The binder covers a largely helical surface on an anti-sigma factor antagonist from Streptomyces. A hydrophobic patch of isoleucine, leucine and valine lies at its center, bordered by polar residues, arginines and an acidic loop.

Target sequence: MAVAGGIDYDTCDTLQQTLEITDPSLPRVVVDMRQVTFMDSSGINVLLAAYRAHRGAGGWLRLAGTTGAALRALQIVGLDTVIDCHETVDQALRA

Starting antibody Fv: VH: QVQLVQSGAEVKKPGSSVKVSCKASGGSLSHYFVSWVRQAPGQGLEYLGWIFILADFAKYNEKFKGRVTITADKSTSTAYMELSSLRSEDTAVYYCARWQLPTPRKPSFEYWGQGTMVTVSS VL: DVVMTQSPLSLPVTLGQPASISCRSSQSLLDSDGDTYLYWFQQRPGQSPRRLIYKVSNRDSGVPDRFSGSGSGTDFTLKISRVEAEDVGVYYCMQQFQFPRTFGQGTKLEIK

Predicted structure:
């Protein structure tokens, strides 16, 4: 699942909808972050909520290709130690 | 314009717990992080952890994991830090600070509470 | 954890003279976004810490221009061009590159 641009108050509803579990028997997603340029607290909230929802349904949510200001936001929060982060989508799928 | 007002000083016995509050006035905490930092007498600053209040997500310094709990009540704009199994080494001033992630669109500000002295003595 | 090391730890200064405080980190604080996550705080006697400088060299609102920050990578400096009586206190560098935030030991600035 690919996401692009800034993730903030104005854009986080789209991300939330994109990350909703559509198949409860397979609550597993890799979020391709390569085109995400930054995140604010709203973006962090949506990402964390999606992580918790997938984990609570018996699955997982993993990140791939997070760089720049978006990676920085994760590191400041410490969320990079909670959500699995990988360099590539293939690595995240095989983890 | 935002002020963080902390609860008053506490004197505690070893082995007990303390819960310090941090209430925002003139603003909100819900879209912010609240950090907790302590300072033993004559010593430097030591980071305990923070909470992102909207998501109810807390992160703790591993040094204090198992003894520190950071929580918040959005309806009262109040964050809390509870430290258990107190030792004399926990005697310190405890500060809260509100902050937000910097973004290209918004400046980042940081506001600190006045501090709460916690004294642990037998 | 990222270790932050300040020098000197005690800094007696004559009023009106310059002051300089060094801070070194155990690893680079330069991030892939091009920013360096080094901050300076001032704690006046009996008061809470106050942020002075963010991202190496940017003064917070209300901070006098006699305060300046510089440095890169692992080595950073806070300078006060002319020390005033109100500048007495303890100065801390802090990193926000990696959780948890960590502070230097502090530099106590005194008027001699």
């Amino acid at each position: 699942m690919a996401v692009a641009g800034g993730i903030d108050y104005d854009t986080c509803d789209t991300l939330q909808q994109t990350l909703e579990i559509t198949d409860p028997s397979l609550p597993r997603v890799v979020v391709d972050m390569r085109q995400v340029t930054f995140m604010d607290s709203s973006g962090i909230n949506v990402l964390l909520a999606a992580y918790r929802a997938h984990r609570g349904a018996g699955g997982w949510l993993r990140l791939a290709g997070t760089t720049g200001a978006a990676l920085r936001a994760l590191q400041i929060v410490g969320l990079d130690t909670v959500i699995d982060c990988h360099e590539t989508v293939d690595q995240a799928l095989r983890a | 314009q935002v002020q963080l007002v902390q609860s008053g000083a506490e004197v505690k016995k070893p082995g007990s717990s303390v819960k310090v509050s941090c209430k925002a006035s003139g603003g909100s905490l819900s879209h912010y992080f609240v950090s907790w930092v302590r300072q033993a007498p004559g010593q430097g600053l030591e980071y305990l952890g923070w909470i992102f209040i909207l998501a109810d997500f807390a992160k703790y310094n591993e040094k204090f994991k198992g003894r520190v709990t950071i929580t918040a009540d959005k309806s009262t704009s109040t964050a809390y830090m509870e430290l258990s199994s107190l030792r004399s080494e926990d005697t310190a001033v405890y500060y809260c600070a509100r902050w937000q992630l910097p973004t290209p669109r918004k400046p980042s500000f940081e506001y600190w509470g006045q501090g709460t002295m916690v004294t642990v003595s037998s | 954890d990222v270790v932050m090391t300040q020098s000197p730890l005690s800094l007696p200064v004559t009023l009106g003279q310059p002051a300089s405080i060094s801070c070194r980190s155990s690893q680079s604080l330069l991030d892939s976004d091009g920013d360096t996550y080094l901050y300076w705080f001032q704690q006046r006697p009996g008061q809470s810490p106050r942020r002075l400088i963010y991202k190496v060299s940017n003064r917070d609102s209300g901070v006098p221009d006699r305060f300046s920050g510089s440095g890169s990578g692992t080595d950073f400096t806070l300078k006060i061009s002319r020390v005033e009586a109100e500048d007495v206190g303890v100065y801390y560098c802090m990193q926000q590159f990696q959780f948890p935030r960590t502070f230097g030991q502090g530099t106590k600035l005194e008027i001699k």

Residues are numbered sequentially along each chain, not by an antibody scheme. All structures and effects on binding described here come from computation rather than experiment. The starting antibody is the first working design.

## Trial 1

What follows from heavy-chain L101->F with light-chain D31->E + Y37->Q? L101 touches target D40, A73 and I76, and both light-chain residues lie against target R72.

Predicted binding is weaker, so the working design stays. F101 also reaches target I44 and V77, and E31 forms a salt bridge with target R72, but Q37 leaves that arginine for target I76. Losing the aromatic ring beside R72 may outweigh the gains.

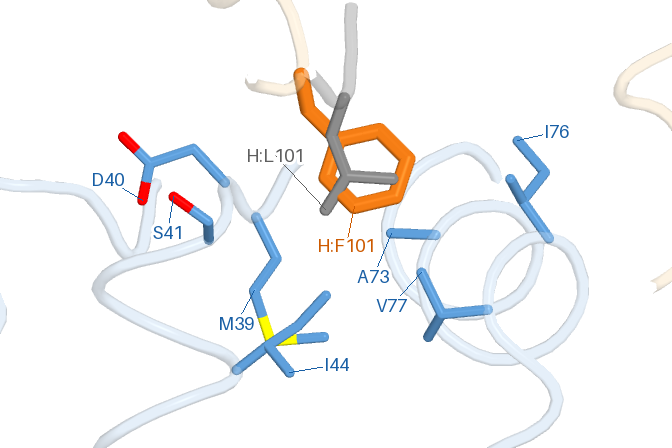
Heavy-chain L101->F near target D40, I44, I76 and V77, with the old side chain gray, the new one orange and target residues blue. Each close-up shows one of several predicted models, with close polar atoms joined by dashes; the description keeps to bonds found in a majority of the models.

## Trial 2

Heavy-chain S30 has no steady contact, and light-chain Y37 rests on target R72. How does heavy-chain S30->R + light-chain Y37->W fare?

Predicted binding is stronger, and both replacements are carried forward. R30 finds no lasting partner, while W37 spans target R72 and I76. The broader ring plausibly joins the arginine to the hydrophobic patch, though its effect is not isolated.

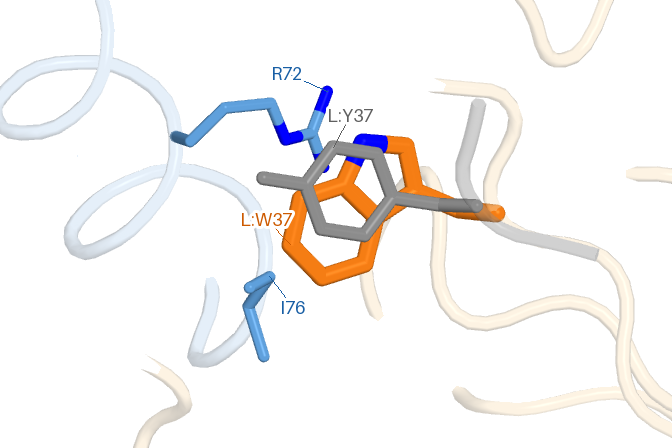
Light-chain Y37->W beside target R72 and I76.

## Trial 3

What does heavy-chain R105->I + light-chain D31->E do, with R105 currently against target F38 and D31 against target R72?

The pair weakens predicted binding and is dropped. Both contacts persist, and E31 again adds a salt bridge. Hydrogen bonds to the backbone of target V77 and A69 disappear elsewhere, which may explain the loss.

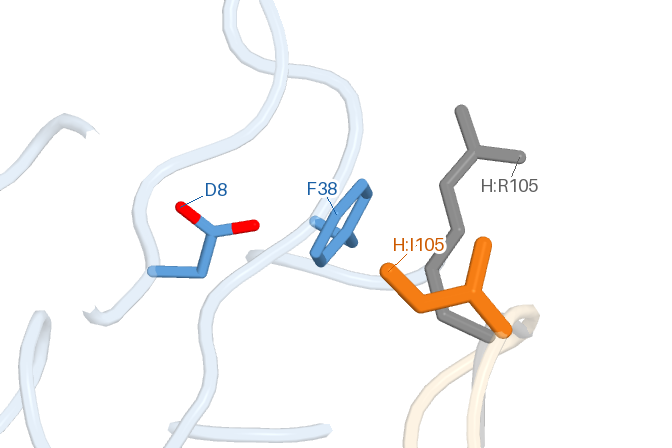
Heavy-chain R105->I near target D8 and F38.

## Trial 4

The backbone of heavy-chain A55 hydrogen-bonds to target R52, and heavy-chain P104 sits on target F38. What happens with A55->L + P104->I?

Predicted binding is much weaker, and neither is kept. No reliable bound arrangement emerges. Leucine may crowd the target helix, or removing proline may loosen the third heavy-chain loop.

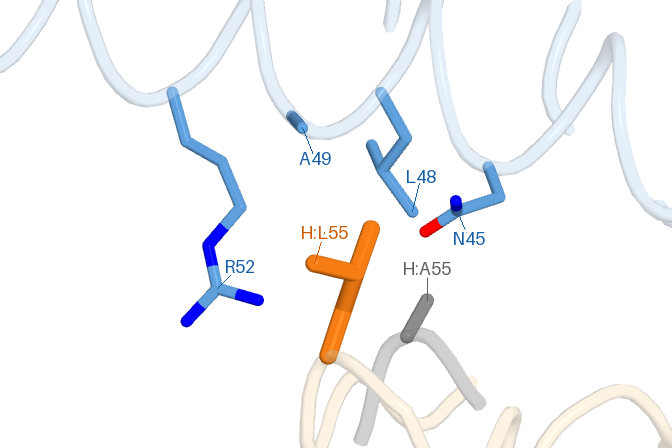
Heavy-chain A55->L near target N45, L48, A49 and R52.

## Trial 5

How does heavy-chain F57->T + T103->L compare? F57 covers target L48, R52 and L79, while T103 meets target F38 and D40.

The variant is set aside with much weaker predicted binding, and its placement on the target is uncertain. Threonine probably cannot cover the surface that the phenyl ring does, and leucine may sit poorly beside the acidic D40.

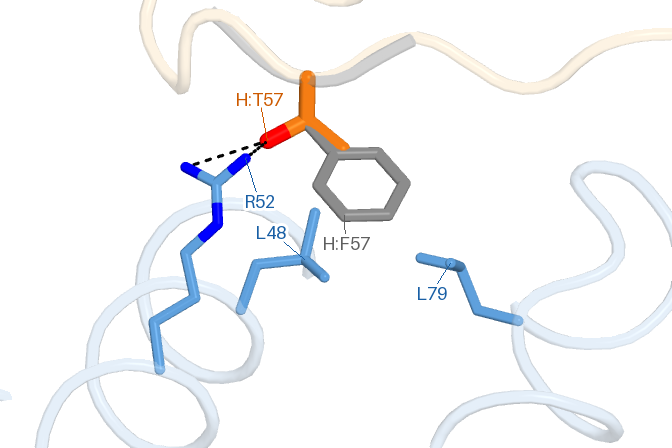
Heavy-chain F57->T near target L48, R52 and L79.

## Trial 6

What comes of heavy-chain K59->N + L101->K + R105->Y? K59 touches target G78, L101 contacts target D40, I44, A73 and I76, and R105 lies on target F38.

Predicted binding is far weaker, leaving the working design unchanged. The complex cannot be modelled with confidence. Burying a lysine charge at the mostly nonpolar site of L101 is one possible cause.

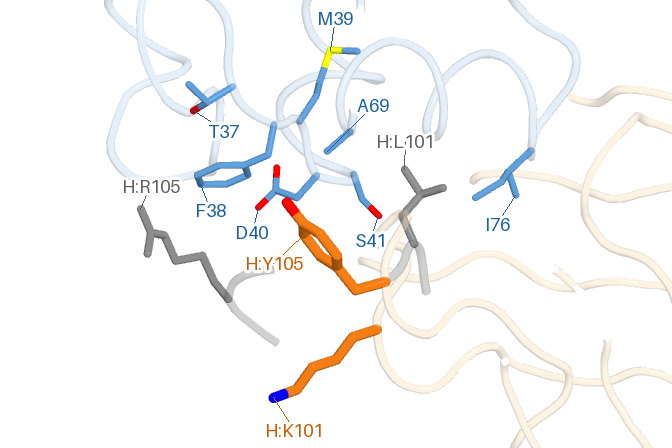
Heavy-chain L101->K + R105->Y laid onto the earlier design's pose, near target F38, D40 and I76.

## Trial 7

Heavy-chain L54 touches target N45. Light-chain Q96 and F97 bond to target R72 through their backbones and lie against target I76 and R72, respectively. What about heavy-chain L54->S with light-chain Q96->L + F97->E?

This set gives weaker predicted binding and is discarded. S54 only grazes N45, L96 keeps I76 but loses its hydrogen bond, and E97 has no stable contact. A looser hold on target N45 and R72 is the likely cost.

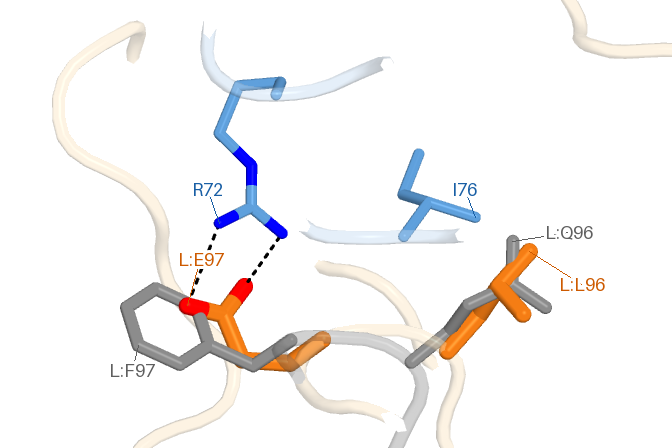
Light-chain Q96->L + F97->E beside target R72 and I76.

## Trial 8

What is the effect of heavy-chain S28->T + F33->Y + E110->D? Of these, only F33 has a steady contact, with target V77.

Predicted binding is much stronger, and all three enter the working design. Y33 stays on V77, and T28 and D110 remain without steady contacts. Nearby, heavy-chain H31 gains packing on target Y9 and backbone hydrogen bonds with target S41 and S42. The first heavy-chain loop may settle more favorably, but no single replacement can take the credit.

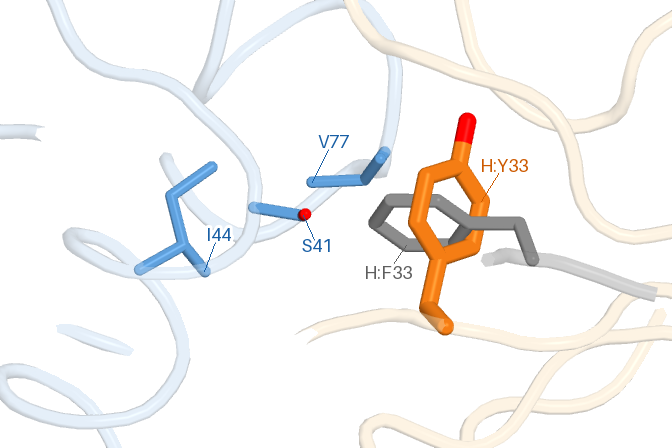
Heavy-chain F33->Y near target S41, I44 and V77.

## Trial 9

Heavy-chain L54 holds target N45 by packing and a backbone hydrogen bond, while light-chain R101 has no regular target partner. Where does heavy-chain L54->I + light-chain R101->W lead?

It leads to much weaker predicted binding and is not kept. I54 preserves the N45 contacts, and W101 reaches target I76 and V77. However, heavy-chain L101 and Y33 lose their respective contacts with those residues, suggesting that the tryptophan displaces existing packing.

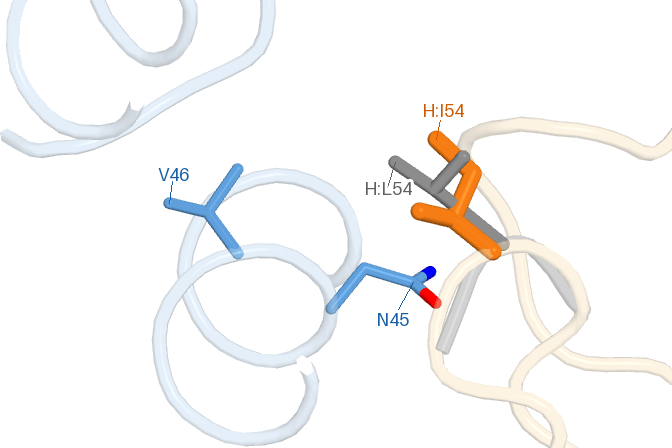
Heavy-chain L54->I beside target N45 and V46.

## Trial 10

How does the interface respond to heavy-chain F52->Y + light-chain Q96->Y? F52 nestles among target S41, I44, N45, L48 and V77, and Q96 touches target I76.

Predicted binding becomes far weaker, so both are dropped. The tyrosines keep the same partners, and the contacts do not explain the result. Burying a hydroxyl at heavy-chain position 52 could be costly.

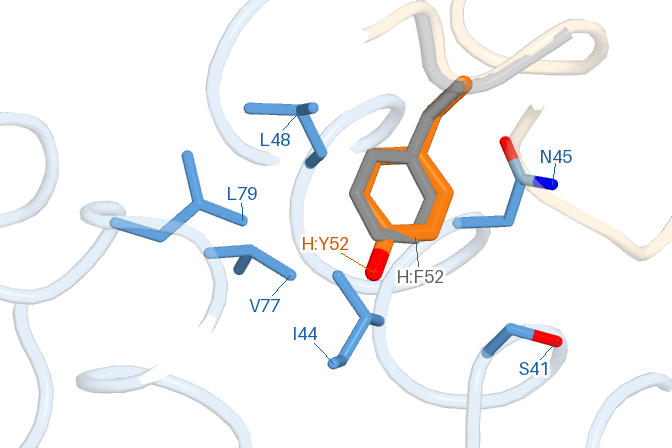
Heavy-chain F52->Y among target S41, I44, N45, L48 and V77.

## Trial 11

What changes with heavy-chain R30->K + R105->K and light-chain Q96->N? R30 brushes target N45, R105 pairs with target D8 and D10 while resting on target F38, and Q96 touches target I76.

Predicted binding is about the same, and the working design stands. K30 still brushes N45, K105 keeps the salt bridges and packing, and N96 draws back from I76. Lysine appears able to supply the charge that suits the acidic loop.

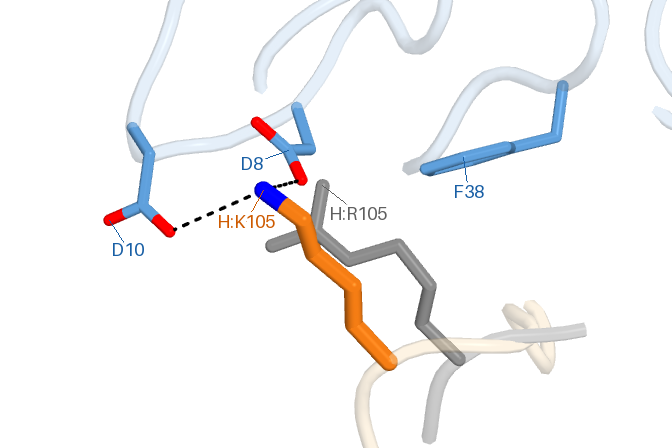
Heavy-chain R105->K near target D8, D10 and F38.

## Trial 12

Heavy-chain Y33 touches target V77, heavy-chain F52 fills the central patch, and light-chain W37 spans target R72 and I76. What results from heavy-chain Y33->A + F52->M with light-chain W37->Y?

Much weaker predicted binding rules this set out. A33 loses V77, M52 loses target S41, and Y37 keeps both partners. Less aromatic surface over the hydrophobic patch is a likely reason.

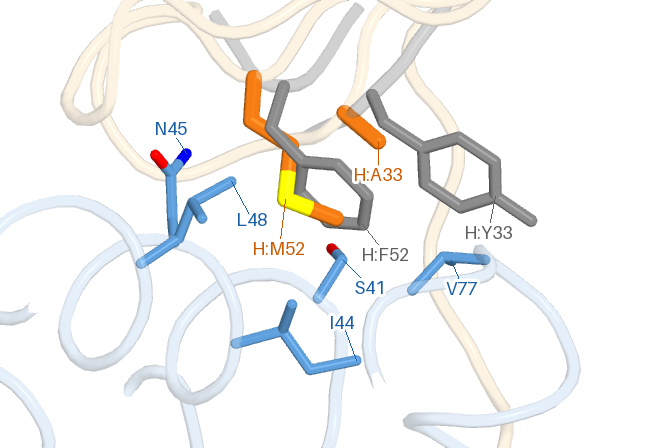
Heavy-chain Y33->A + F52->M near target S41, I44, L48 and V77.

## Trial 13

How do heavy-chain A55->D + Q100->Y and light-chain F97->H perform? A55 now fits against target N45, L48 and A49, with backbone bonds to target N45 and R52. Q100 skims target S41, and the F97 backbone bonds to target R72.

Predicted binding is far weaker, and none is retained. D55 has only a hydrogen bond to N45, Y100 still skims S41, and H97 adds contact with R72. Aspartate probably suits the snug, nonpolar alanine site poorly. Heavy-chain H31 also loses its bonds to target S41 and S42.

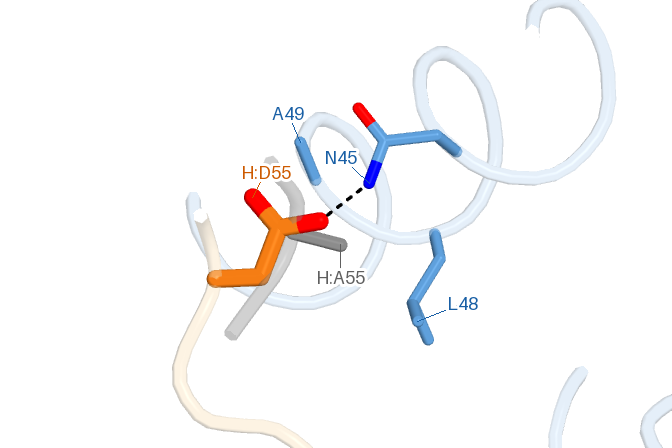
Heavy-chain A55->D beside target N45, L48 and A49.

## Trial 14

Heavy-chain W99 and F109 lack steady target contacts, and light-chain Q98 grazes target Q75 and I76. What follows from heavy-chain W99->F + F109->Y with light-chain Q98->K?

Predicted binding is stronger, and this becomes the working design. None of the new residues touches the target consistently, so direct contacts offer no explanation. The replacements may alter how the binding loops are supported.

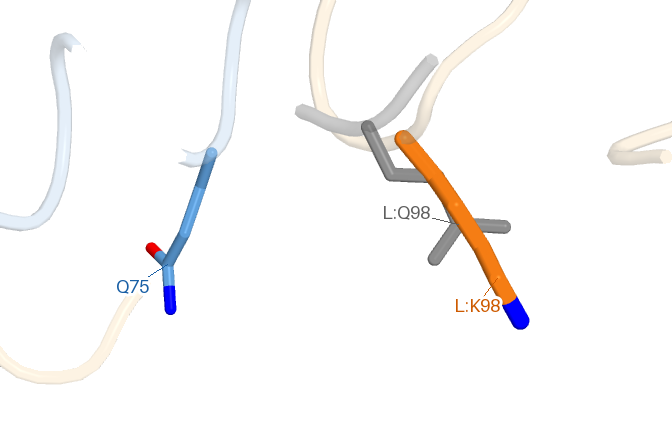
Light-chain Q98->K near target Q75.

## Trial 15

What does heavy-chain Y109->F + light-chain Q96->D bring? Y109 has no steady target partner, and Q96 lies against target I76.

The pair makes predicted binding much weaker and is left behind. F109 gains no contact, and D96 scarcely reaches I76. A charge beside that isoleucine may be unfavorable, though undoing the earlier replacement at position 109 could also matter.

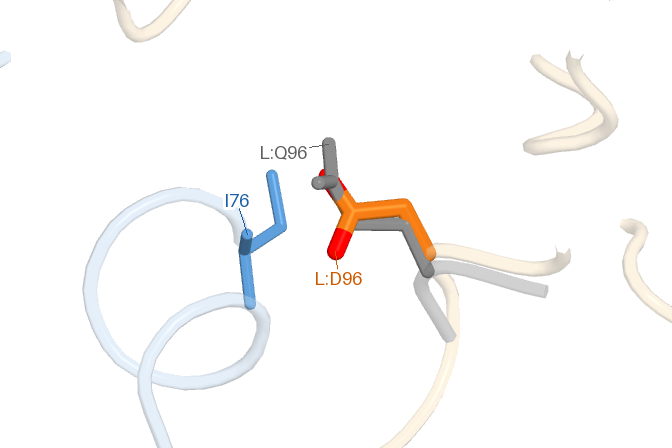
Light-chain Q96->D beside target I76.

## Trial 16

Heavy-chain A55 sits against target N45, L48 and A49, and heavy-chain F57 against target L48, R52 and V82. How does A55->H + F57->W turn out?

Predicted binding is much weaker, and the working design holds. There is no trustworthy model of the complex, but enlarging both side chains may overfill the space along the target helix.

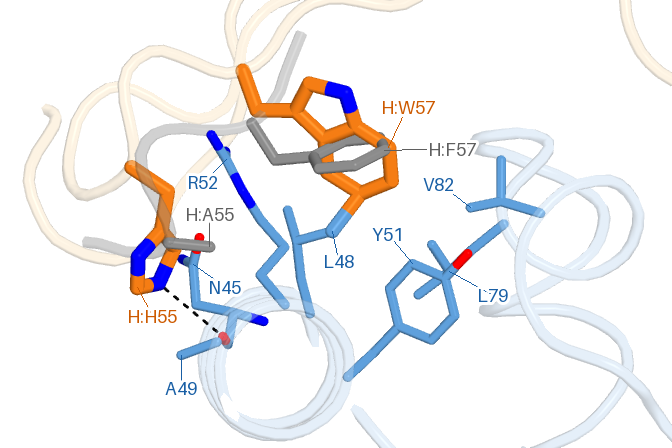
Heavy-chain A55->H + F57->W near target N45, L48, A49, R52 and V82.

## The resulting design

The best design is that of trial 14, with much stronger predicted binding than the start. It carries heavy-chain S28->T + S30->R + F33->Y + W99->F + F109->Y + E110->D and light-chain Y37->W + Q98->K.

Final sequence: VH: QVQLVQSGAEVKKPGSSVKVSCKASGGTLRHYYVSWVRQAPGQGLEYLGWIFILADFAKYNEKFKGRVTITADKSTSTAYMELSSLRSEDTAVYYCARFQLPTPRKPSYDYWGQGTMVTVSS VL: DVVMTQSPLSLPVTLGQPASISCRSSQSLLDSDGDTWLYWFQQRPGQSPRRLIYKVSNRDSGVPDRFSGSGSGTDFTLKISRVEAEDVGVYYCMQQFKFPRTFGQGTKLEIK

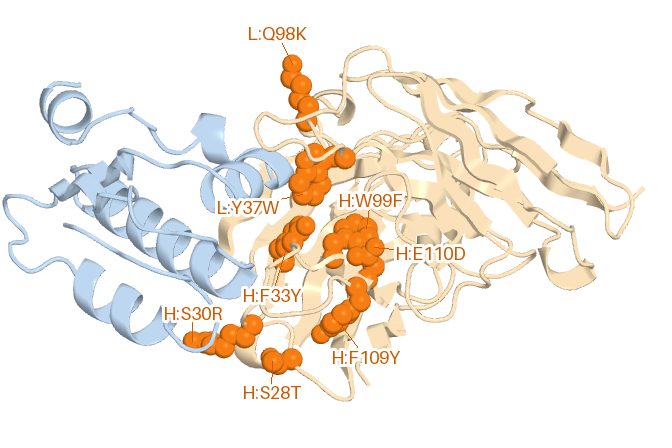
The final complex, with the target pale blue, the binder pale orange and side chains that differ from the start as orange spheres.

## What this target wants

The predictions favor aromatic cover over target I44, L48 and V77, supplied by heavy-chain Y33, W50, F52 and F57. They also favor a small heavy-chain residue 55 against the helix and a nonpolar heavy-chain L101 beside target A73 and I76. Backbone hydrogen bonds from the first and second heavy-chain loops hold target S41, S42, N45 and R52. At the edges, the models favor light-chain W37 across target R72 and I76, light-chain D31 beside R72, and a positive heavy-chain residue 105 near target D8.

Because replacements always come in groups here, advice on single positions is inference. The predictions argue against bulk or charge at heavy-chain 55, replacing heavy-chain F52 or F57, and tryptophan at light-chain 101. At light-chain 96, only variants with glutamine or asparagine hold up. Added contacts alone do not ensure stronger predicted binding, and the favored designs preserve the aromatic core while making mostly conservative changes in and around it.